A minibinder against an Lrp family regulator

A phenylalanine on one of the target's helices marks the site studied here, lying near a strand whose backbone is open to pairing. The target is a DNA-binding Lrp family transcriptional regulator from Sulfitobacter mediterraneus, possibly a single domain of it. All structures and effects on binding are computational judgements of a predicted interface, and none is measured.

Target sequence: MDDIDRKLLTSLQQDSRLPNAQLAEKLNISASSCWRRVKALEEAGIVERYAAIVNPKQMGLRFEAIVHVHLTRHDTEALARFIAAVQRREEVTECYATTGQADYHLRILCRDIDAYNEFLEGFLFVQPAVNSAQTNVVLRRIKANGPVR

Starting binder, 77 residues: DSEGLRRLKRIVESGVKEFDLEVDLEEFDSKEERREFISLALEYALKFKDYDVSFSLEYDKIKKKLRVKFRASEISQ

Predicted starting complex, target first:
């Protein structure tokens, strides 16, 4: 990946709706070269996908939390079911397993506190794999979706 | 109201900015009362969104405990 490809990726992350001709002009390359480079970045999986970034508050989603979940280590079947269940839950926008114990970190986005209570007690705590959960309320979103360089 | 819920209500009413409250899950009179406790704690943390806040709500299914740790201080100018 060369310097032109890096500039393409920067521009695409800023605005992926630029017509190819405008993108090519911005980078001072031919339209055909631009198209081939973008195509190659897509085929290589460097550009993973294109998607809109949505404003949660404008969708009425006013409660956000980061949840640290402590899981049982002795039941791989229950762990697999937890992962599958989390993948299906729309409130869970991100989920990470981190180093160390089998600790999972969930980013939750809900309409309100009542919806979060239902998620916590109605979903999370009924999972056999879950021993405990710590809720940290997101007070402000300082930075999100920062560009990859 | 259970003792835990009464204690949290007093904290909220008085505006206490630092507390550590642990309640046995069995102490709640109903599921609805437990949900009220959780809601009140989360609402209180959000009330101080412009402060320097340290907040956690820990629900421990094994120890059968619910714990709220809270500290808020004004941001220095």
């Amino acid at each position: 990946m060369d310097d032109i490809d890096r500039k393409l990726l920067t521009s695409l992350q800023q605005d992926s709706r630029l017509p190819n001709a405008q993108l090519a002009e911005k980078l001072n390359i031919s339209a055909s070269s631009c198209w081939r480079r973008v195509k190659a970045l897509e085929e290589a999986g460097i550009v993973e996908r294109y998607a809109a970034i949505v404003n949660p508050k404008q969708m009425g989603l006013r409660f956000e939390a980061i949840v640290h979940v402590h899981l049982t280590r002795h039941d791989t079947e229950a762990l697999a079911r937890f992962i599958a269940a989390v993948q299906r839950r729309e409130e869970v926008t991100e989920c990470y397993a981190t180093t160390g114990q089998a600790d999972y970190h969930l980013r939750i986005l809900c309409r309100d506190i009542d919806a979060y209570n239902e998620f916590l007690e109605g979903f999370l705590f009924v999972q056999p794999a879950v021993n405990s959960a710590q809720t940290n309320v997101v007070l402000r979103r300082i930075k999100a979706n920062g560009p990859v360089r | 109201d259970s003792e835990g819920l009464r204690r949290l209500k007093r904290i909220v009413e008085s505006g206490v900015k630092e507390f550590d409250l642990e309640v046995d899950l069995e102490e709640f009179d109903s599921k609805e009362e437990r949900r009220e406790f959780i809601s009140l704690a989360l609402e209180y943390a959000l009330k101080f969104k412009d402060y320097d806040v340290s907040f956690s709500l820990e629900y421990d299914k094994i120890k059968k405990k619910l714990r709220v740790k809270f500290r808020a201080s004004e941001i220095s100018q």

The binder lays its second helix against the target's F63 and the helical stretch from I113 to E121. Its second strand pairs with the target's A133 and T135, and ends near that phenylalanine, F125. Mutations are always in the binder, and each step is compared with the reference, the best design so far.

The first step combines K49Y, in a loop touching the target's L139, with L57S, where leucine rests on the target's T135. Introduced into the reference, the pair produces a predicted loss in binding. Y49 finds no lasting contact, and S57 keeps only the backbone hydrogen bond to T135. Either loss of side-chain contact could be responsible.

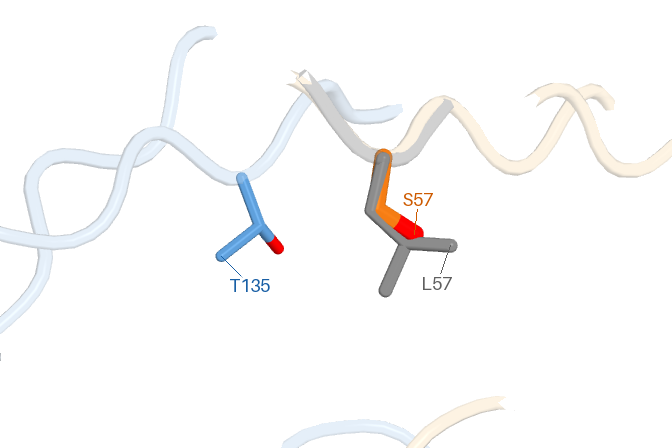
L57S beside T135, with the old side chain gray, the new one orange and target residues blue. Dashes in these pictures mark polar contacts in a single prediction; the text follows the consensus of the predictions, so the two can differ.

F55S and Y59T shrink two strand aromatics, which lie against the target's V137 and against its E121 and F125, respectively. If the binder takes on both, its engagement will likely be preserved. S55 only grazes N136, while T59 retains F125 and the backbone bond to A133. Binder L42 now reaches V137, which may compensate.

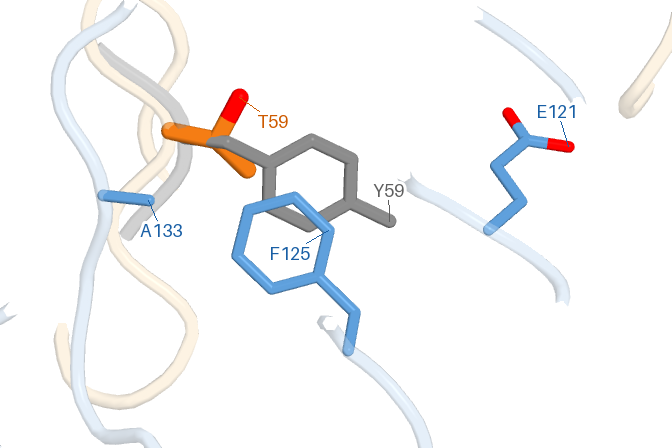
Y59T with the target's E121, F125 and A133.

L46V shortens a helix residue that touches the target's F63, I113 and V137. The variant is predicted to be on a par with the reference. Valine merely brushes V137 and L139, so the leucine's contacts appear dispensable.

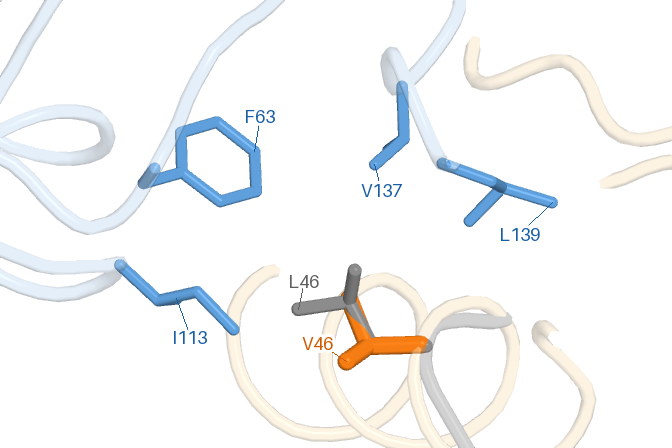
L46V with the target's F63, I113, V137 and L139.

L57M and I62K alter the strand residue on the target's T135 and a loop residue on its N131. The modelled grip neither tightens nor loosens. Methionine, another long nonpolar side chain, reproduces the leucine's contacts, whereas K62 hardly meets N131.

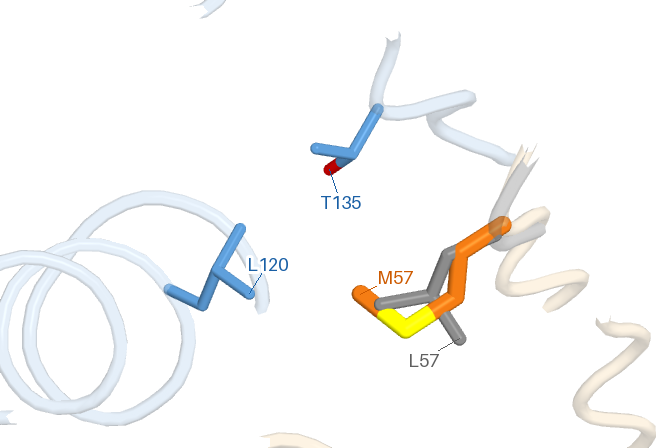
L57M with the target's L120 and T135.

E43Y replaces a helix glutamate lying against the target's I113. Introducing it leaves the predicted affinity unchanged. The tyrosine makes only a glancing contact with I113, suggesting a peripheral position. The starting design is still the reference.

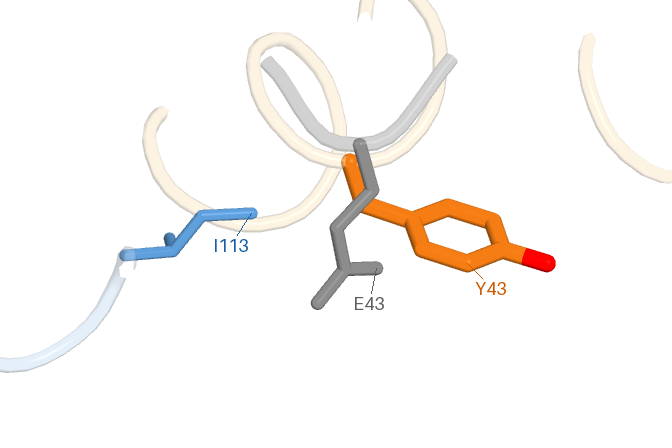
E43Y with the target's I113.

L42R changes the helix leucine that sits among the target's F63, I113 and Y116. In the reference, it produces a large loss in predicted binding. The binder can no longer be placed with confidence, probably because a long, charged side chain is ill suited to this hydrophobic patch.

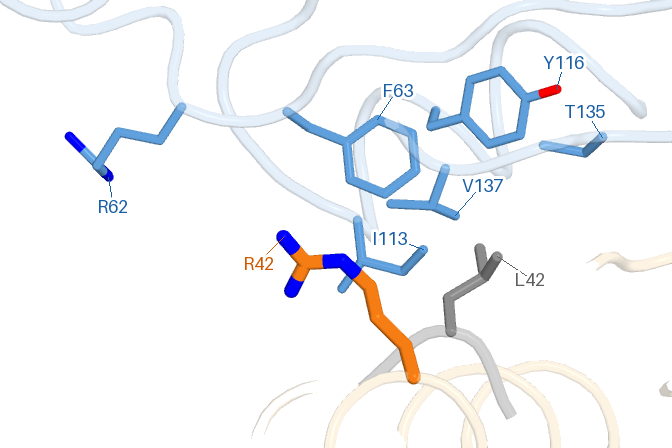
L42R with the target's R62, F63, I113, Y116, T135 and V137.

D60E lengthens the strand aspartate that touches the target's S132. With this mutation, engagement is expected to hold steady. E60 only skims N131 and S132, and binder K61 loses its bond to the F125 backbone. A new hydrogen bond from binder E58 to the target's Q134 may offset these losses.

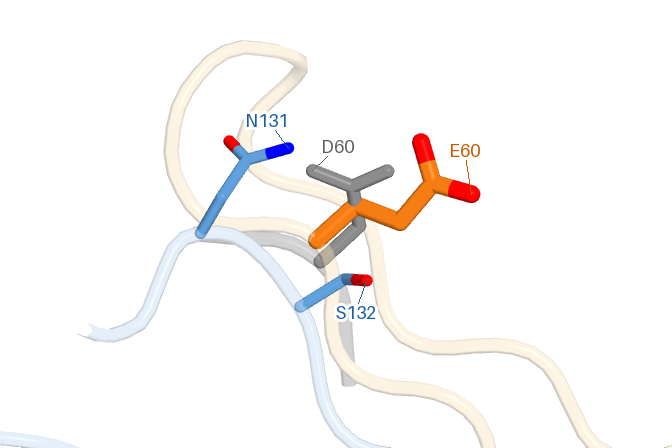
D60E with the target's N131 and S132.

K31F replaces a helix lysine that scarcely reaches the target's E121, and F55W enlarges the ring on its V137. This binder is likely looser than the reference. F31 has no persistent contact, while W55 spreads over T135, N136 and V137. Binder R35 and Y59 lose packing against N117 and E121, so the bulkier ring may shift the fit, although K31F could equally be the cause.

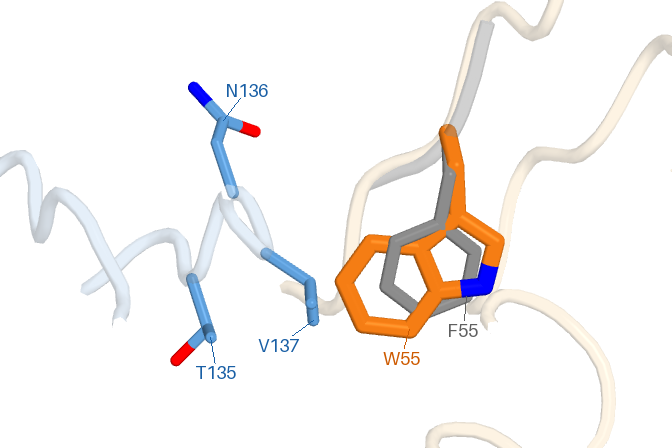
F55W with the target's T135, N136 and V137.

L42N and L57P replace the leucine on the target's F63, I113 and Y116 and the leucine paired with its T135. The predicted grip loosens sharply, and no reliable bound arrangement emerges. Both are plausible causes: asparagine brings a polar amide to a hydrophobic patch, and proline lacks the backbone NH used in strand pairing.

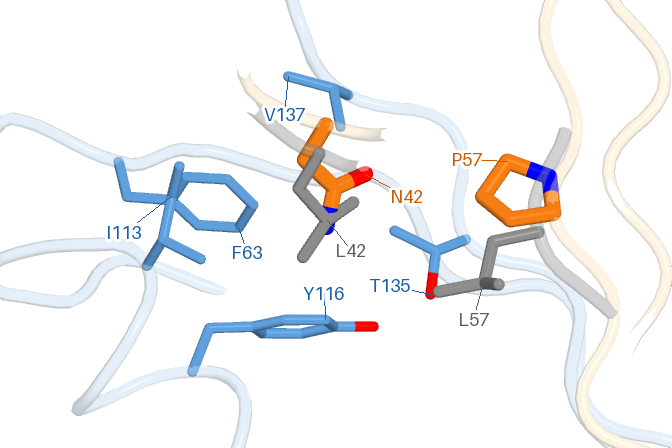
L42N and L57P with the target's F63, I113, Y116, T135 and V137.

E58I and Y59W change neighbouring strand residues. The glutamate lightly touches the target's S132 to Q134, and the tyrosine lies on E121 and F125 while pairing with A133. Introducing them increases the predicted affinity, and this design becomes the reference. I58 settles against Q134, W59 keeps F125 and A133, and binder S56 gains hydrogen bonds to Q134 and N136. Isoleucine's preference for strands and tryptophan's broad ring may both help, but this step cannot separate them.

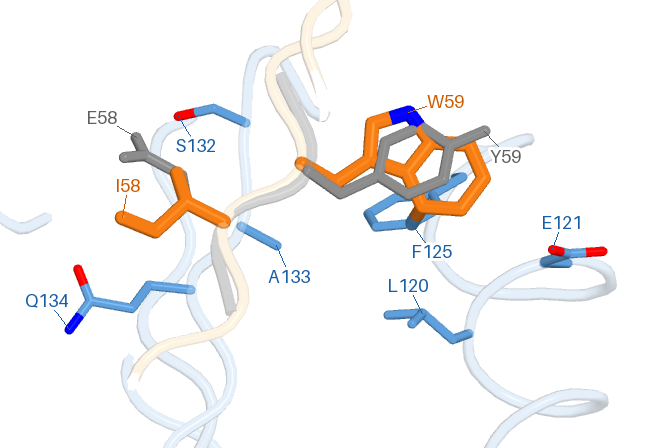
Y59W and E58I with the target's L120, E121, F125, S132, A133 and Q134.

V53L extends the strand residue touching the target's L139. Added to the reference, it produces a gain in predicted binding and is carried forward with E58I and Y59W. L53 has the same partner, and binder L46 loses contact with V137, so the contacts alone do not explain the gain. Leucine may simply fit L139 more closely.

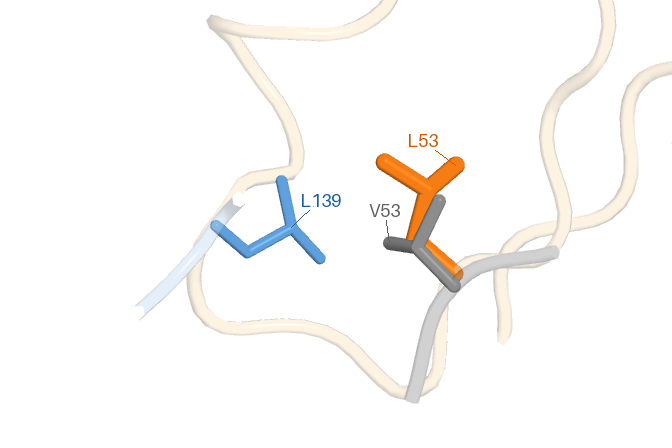
V53L with the target's L139.

K61W replaces a loop lysine that now hydrogen bonds to the target's backbone at Q127, P128 and V130, and both pairs with and rests on N131. If the binder takes on this mutation, its engagement will likely be impaired. Tryptophan lies against F125, V130 and N131 and keeps the pairing, but the other hydrogen bonds vanish. Added packing apparently cannot replace an amine donating to exposed carbonyls.

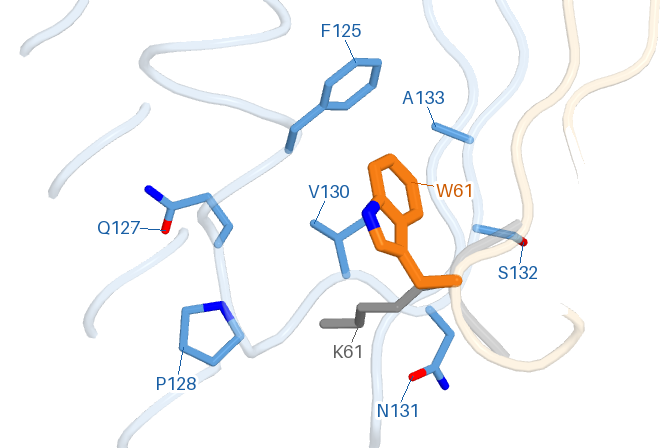
K61W with the target's F125, Q127, P128 and V130 to A133.

F55L removes the ring on the target's V137, at a residue whose backbone now bonds to N136. The variant is predicted to bind more loosely than the reference. The backbone bond survives, but V137 is released, and binder L42 loses F63 and Y116. Since serine was tolerated here alongside Y59T, the cost may lie in this disturbance of L42 more than in the missing ring.

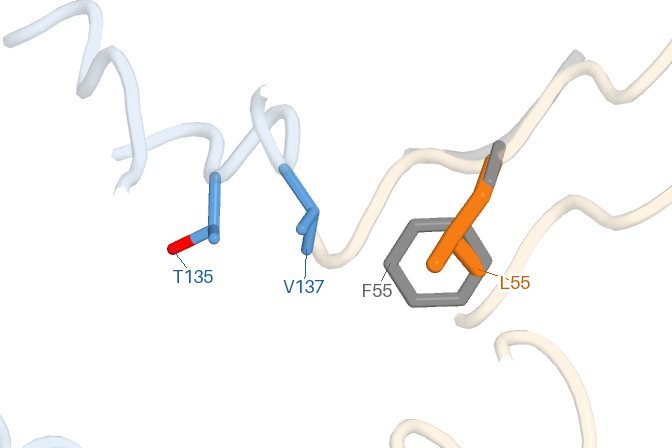
F55L with the target's T135 and V137.

K61M returns to the lysine bonded to the target's backbone at Q127, P128 and V130. The computed grip loosens. Methionine retains only the backbone pairing with N131. It is similar to lysine in shape but has no amine, which supports the inference that the lysine's hydrogen bonds matter.

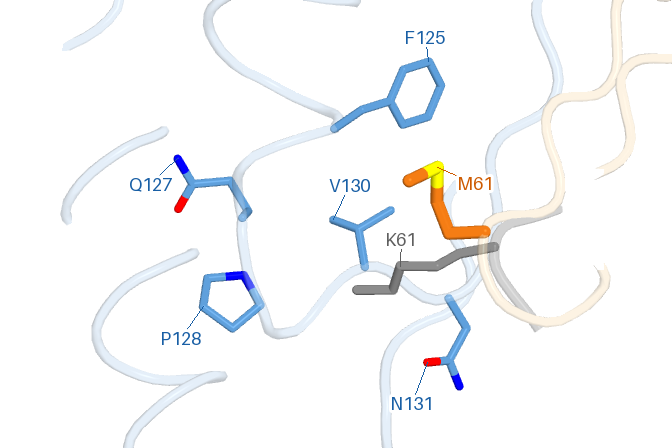
K61M with the target's F125, Q127, P128, V130 and N131.

S39M replaces a helix serine hydrogen bonded to the target's N117, and I58Y replaces the isoleucine on its Q134. Together they decrease the predicted affinity. M39 trades the hydrogen bond for contact with I113 and D114, while Y58 stays on Q134. Bonds from binder F55 to N136 and from K61 to P128 also disappear. These polar losses may explain the result, though neither mutation is isolated.

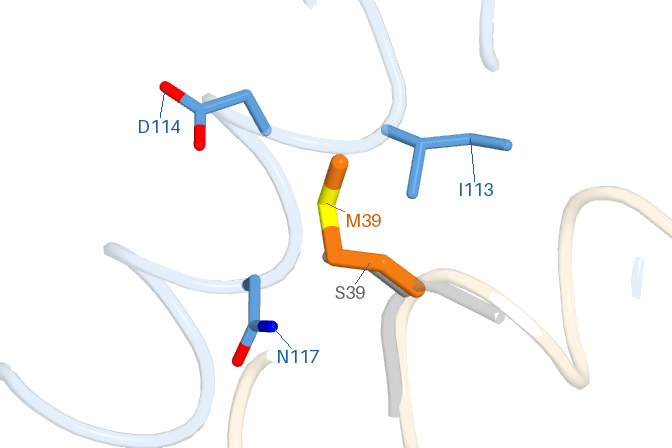
S39M with the target's I113, D114 and N117.

I58Y is next paired with W59Y, which restores tyrosine where tryptophan touches the target's F125 and S132. The pair produces a modelled loss in binding. Y58 keeps Q134 and Y59 reaches L120, E121 and F125, yet binder I38 leaves F125 and the bonds to N136 from F55 and to P128 from K61 are again lost. The reference residues may hold the strand in a better position.

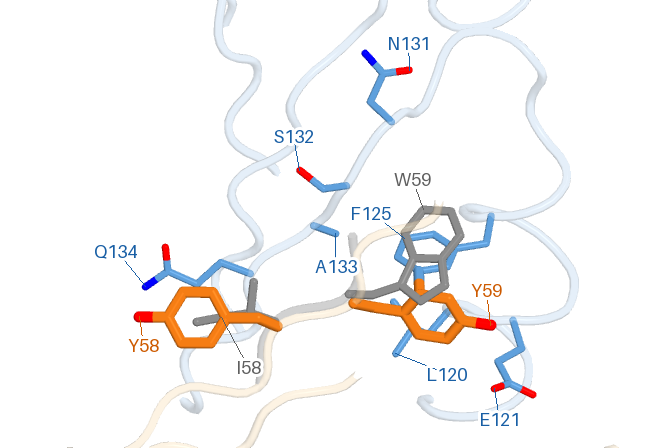
W59Y and I58Y with the target's L120, E121, F125 and N131 to Q134.

R34K changes the helix arginine that forms a salt bridge with the target's E121, and W59Y again replaces the tryptophan on F125 and S132. With both, engagement is expected to weaken. K34 keeps the salt bridge and Y59 keeps F125, but binder I38, F55 and K61 suffer the same losses as in the previous step. That recurrence points to W59Y without clearing R34K.

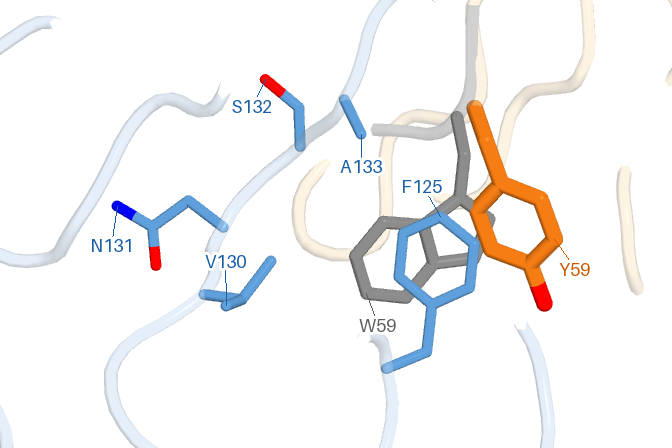
W59Y with the target's F125 and V130 to A133.

L42A truncates the leucine on the target's F63, I113 and Y116, while S56Y replaces the serine hydrogen bonded to its Q134 and N136. This binder is likely far looser than the reference. A42 makes no sustained contact, and Y56 touches Q134 without either hydrogen bond. Vacating the hydrophobic patch is a probable cause, in line with L42R, but S56Y may add to it.

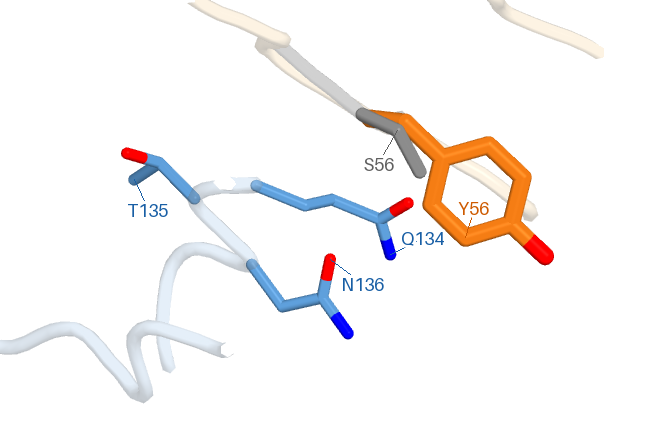
S56Y with the target's Q134, T135 and N136.

L53F puts a ring in place of the leucine on the target's L139. The predicted grip loosens. F53 still touches L139, so the contacts offer no explanation, though a rigid ring may fit less well than leucine.

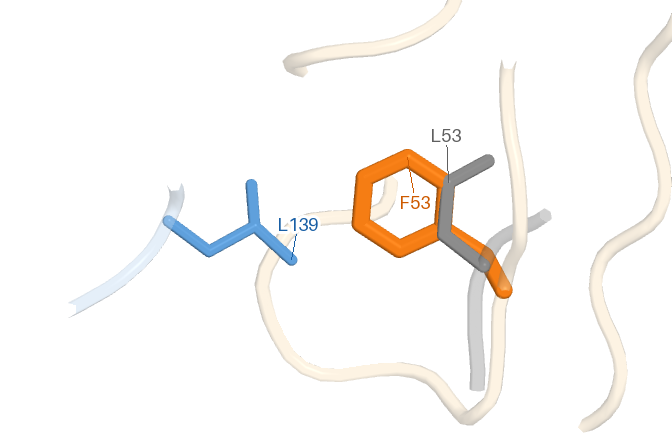
L53F with the target's L139.

The best design overall carries V53L, E58I and Y59W. Its interface is modelled with confidence, and it is predicted to bind far better than the starting design.

Final binder: DSEGLRRLKRIVESGVKEFDLEVDLEEFDSKEERREFISLALEYALKFKDYDLSFSLIWDKIKKKLRVKFRASEISQ

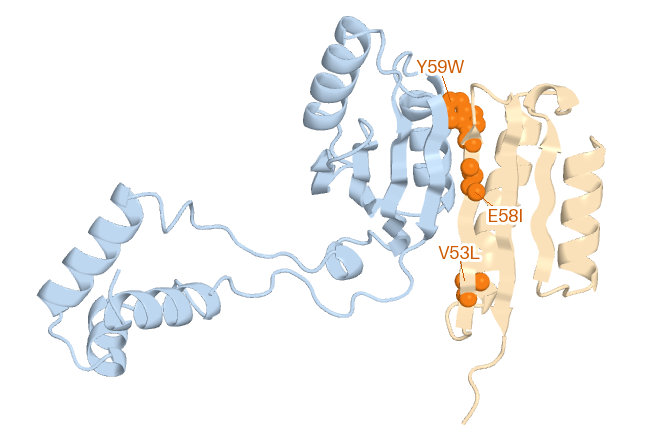
The final complex, with the target pale blue, the binder pale orange and side chains that differ from the start as orange spheres.

The predictions favor a binder that covers the target's F63, I113 and Y116 with leucine at position 42, and pairs its strand with A133 and T135 through the backbone at 59 and 57. Along that strand they favor leucine at 53 against L139, phenylalanine at 55 against V137, leucine or methionine at 57, and isoleucine at 58 together with tryptophan at 59, against Q134 and F125. Lysine at 61 is preferred for its hydrogen bonds to the target's loop backbone. The serines at 39 and 56 supply further hydrogen bonds and the arginines at 34 and 35 meet the target's E121 and E118, although none was tested alone. Binder positions 43, 46, 60 and 62 tolerate the changes tried.

The predictions argue against arginine at 42, nonpolar residues at 61, phenylalanine at 53 and leucine at 55. On the weaker evidence of paired mutations, they also discourage small or polar residues at 42, proline at 57 and bulky replacements for the serines.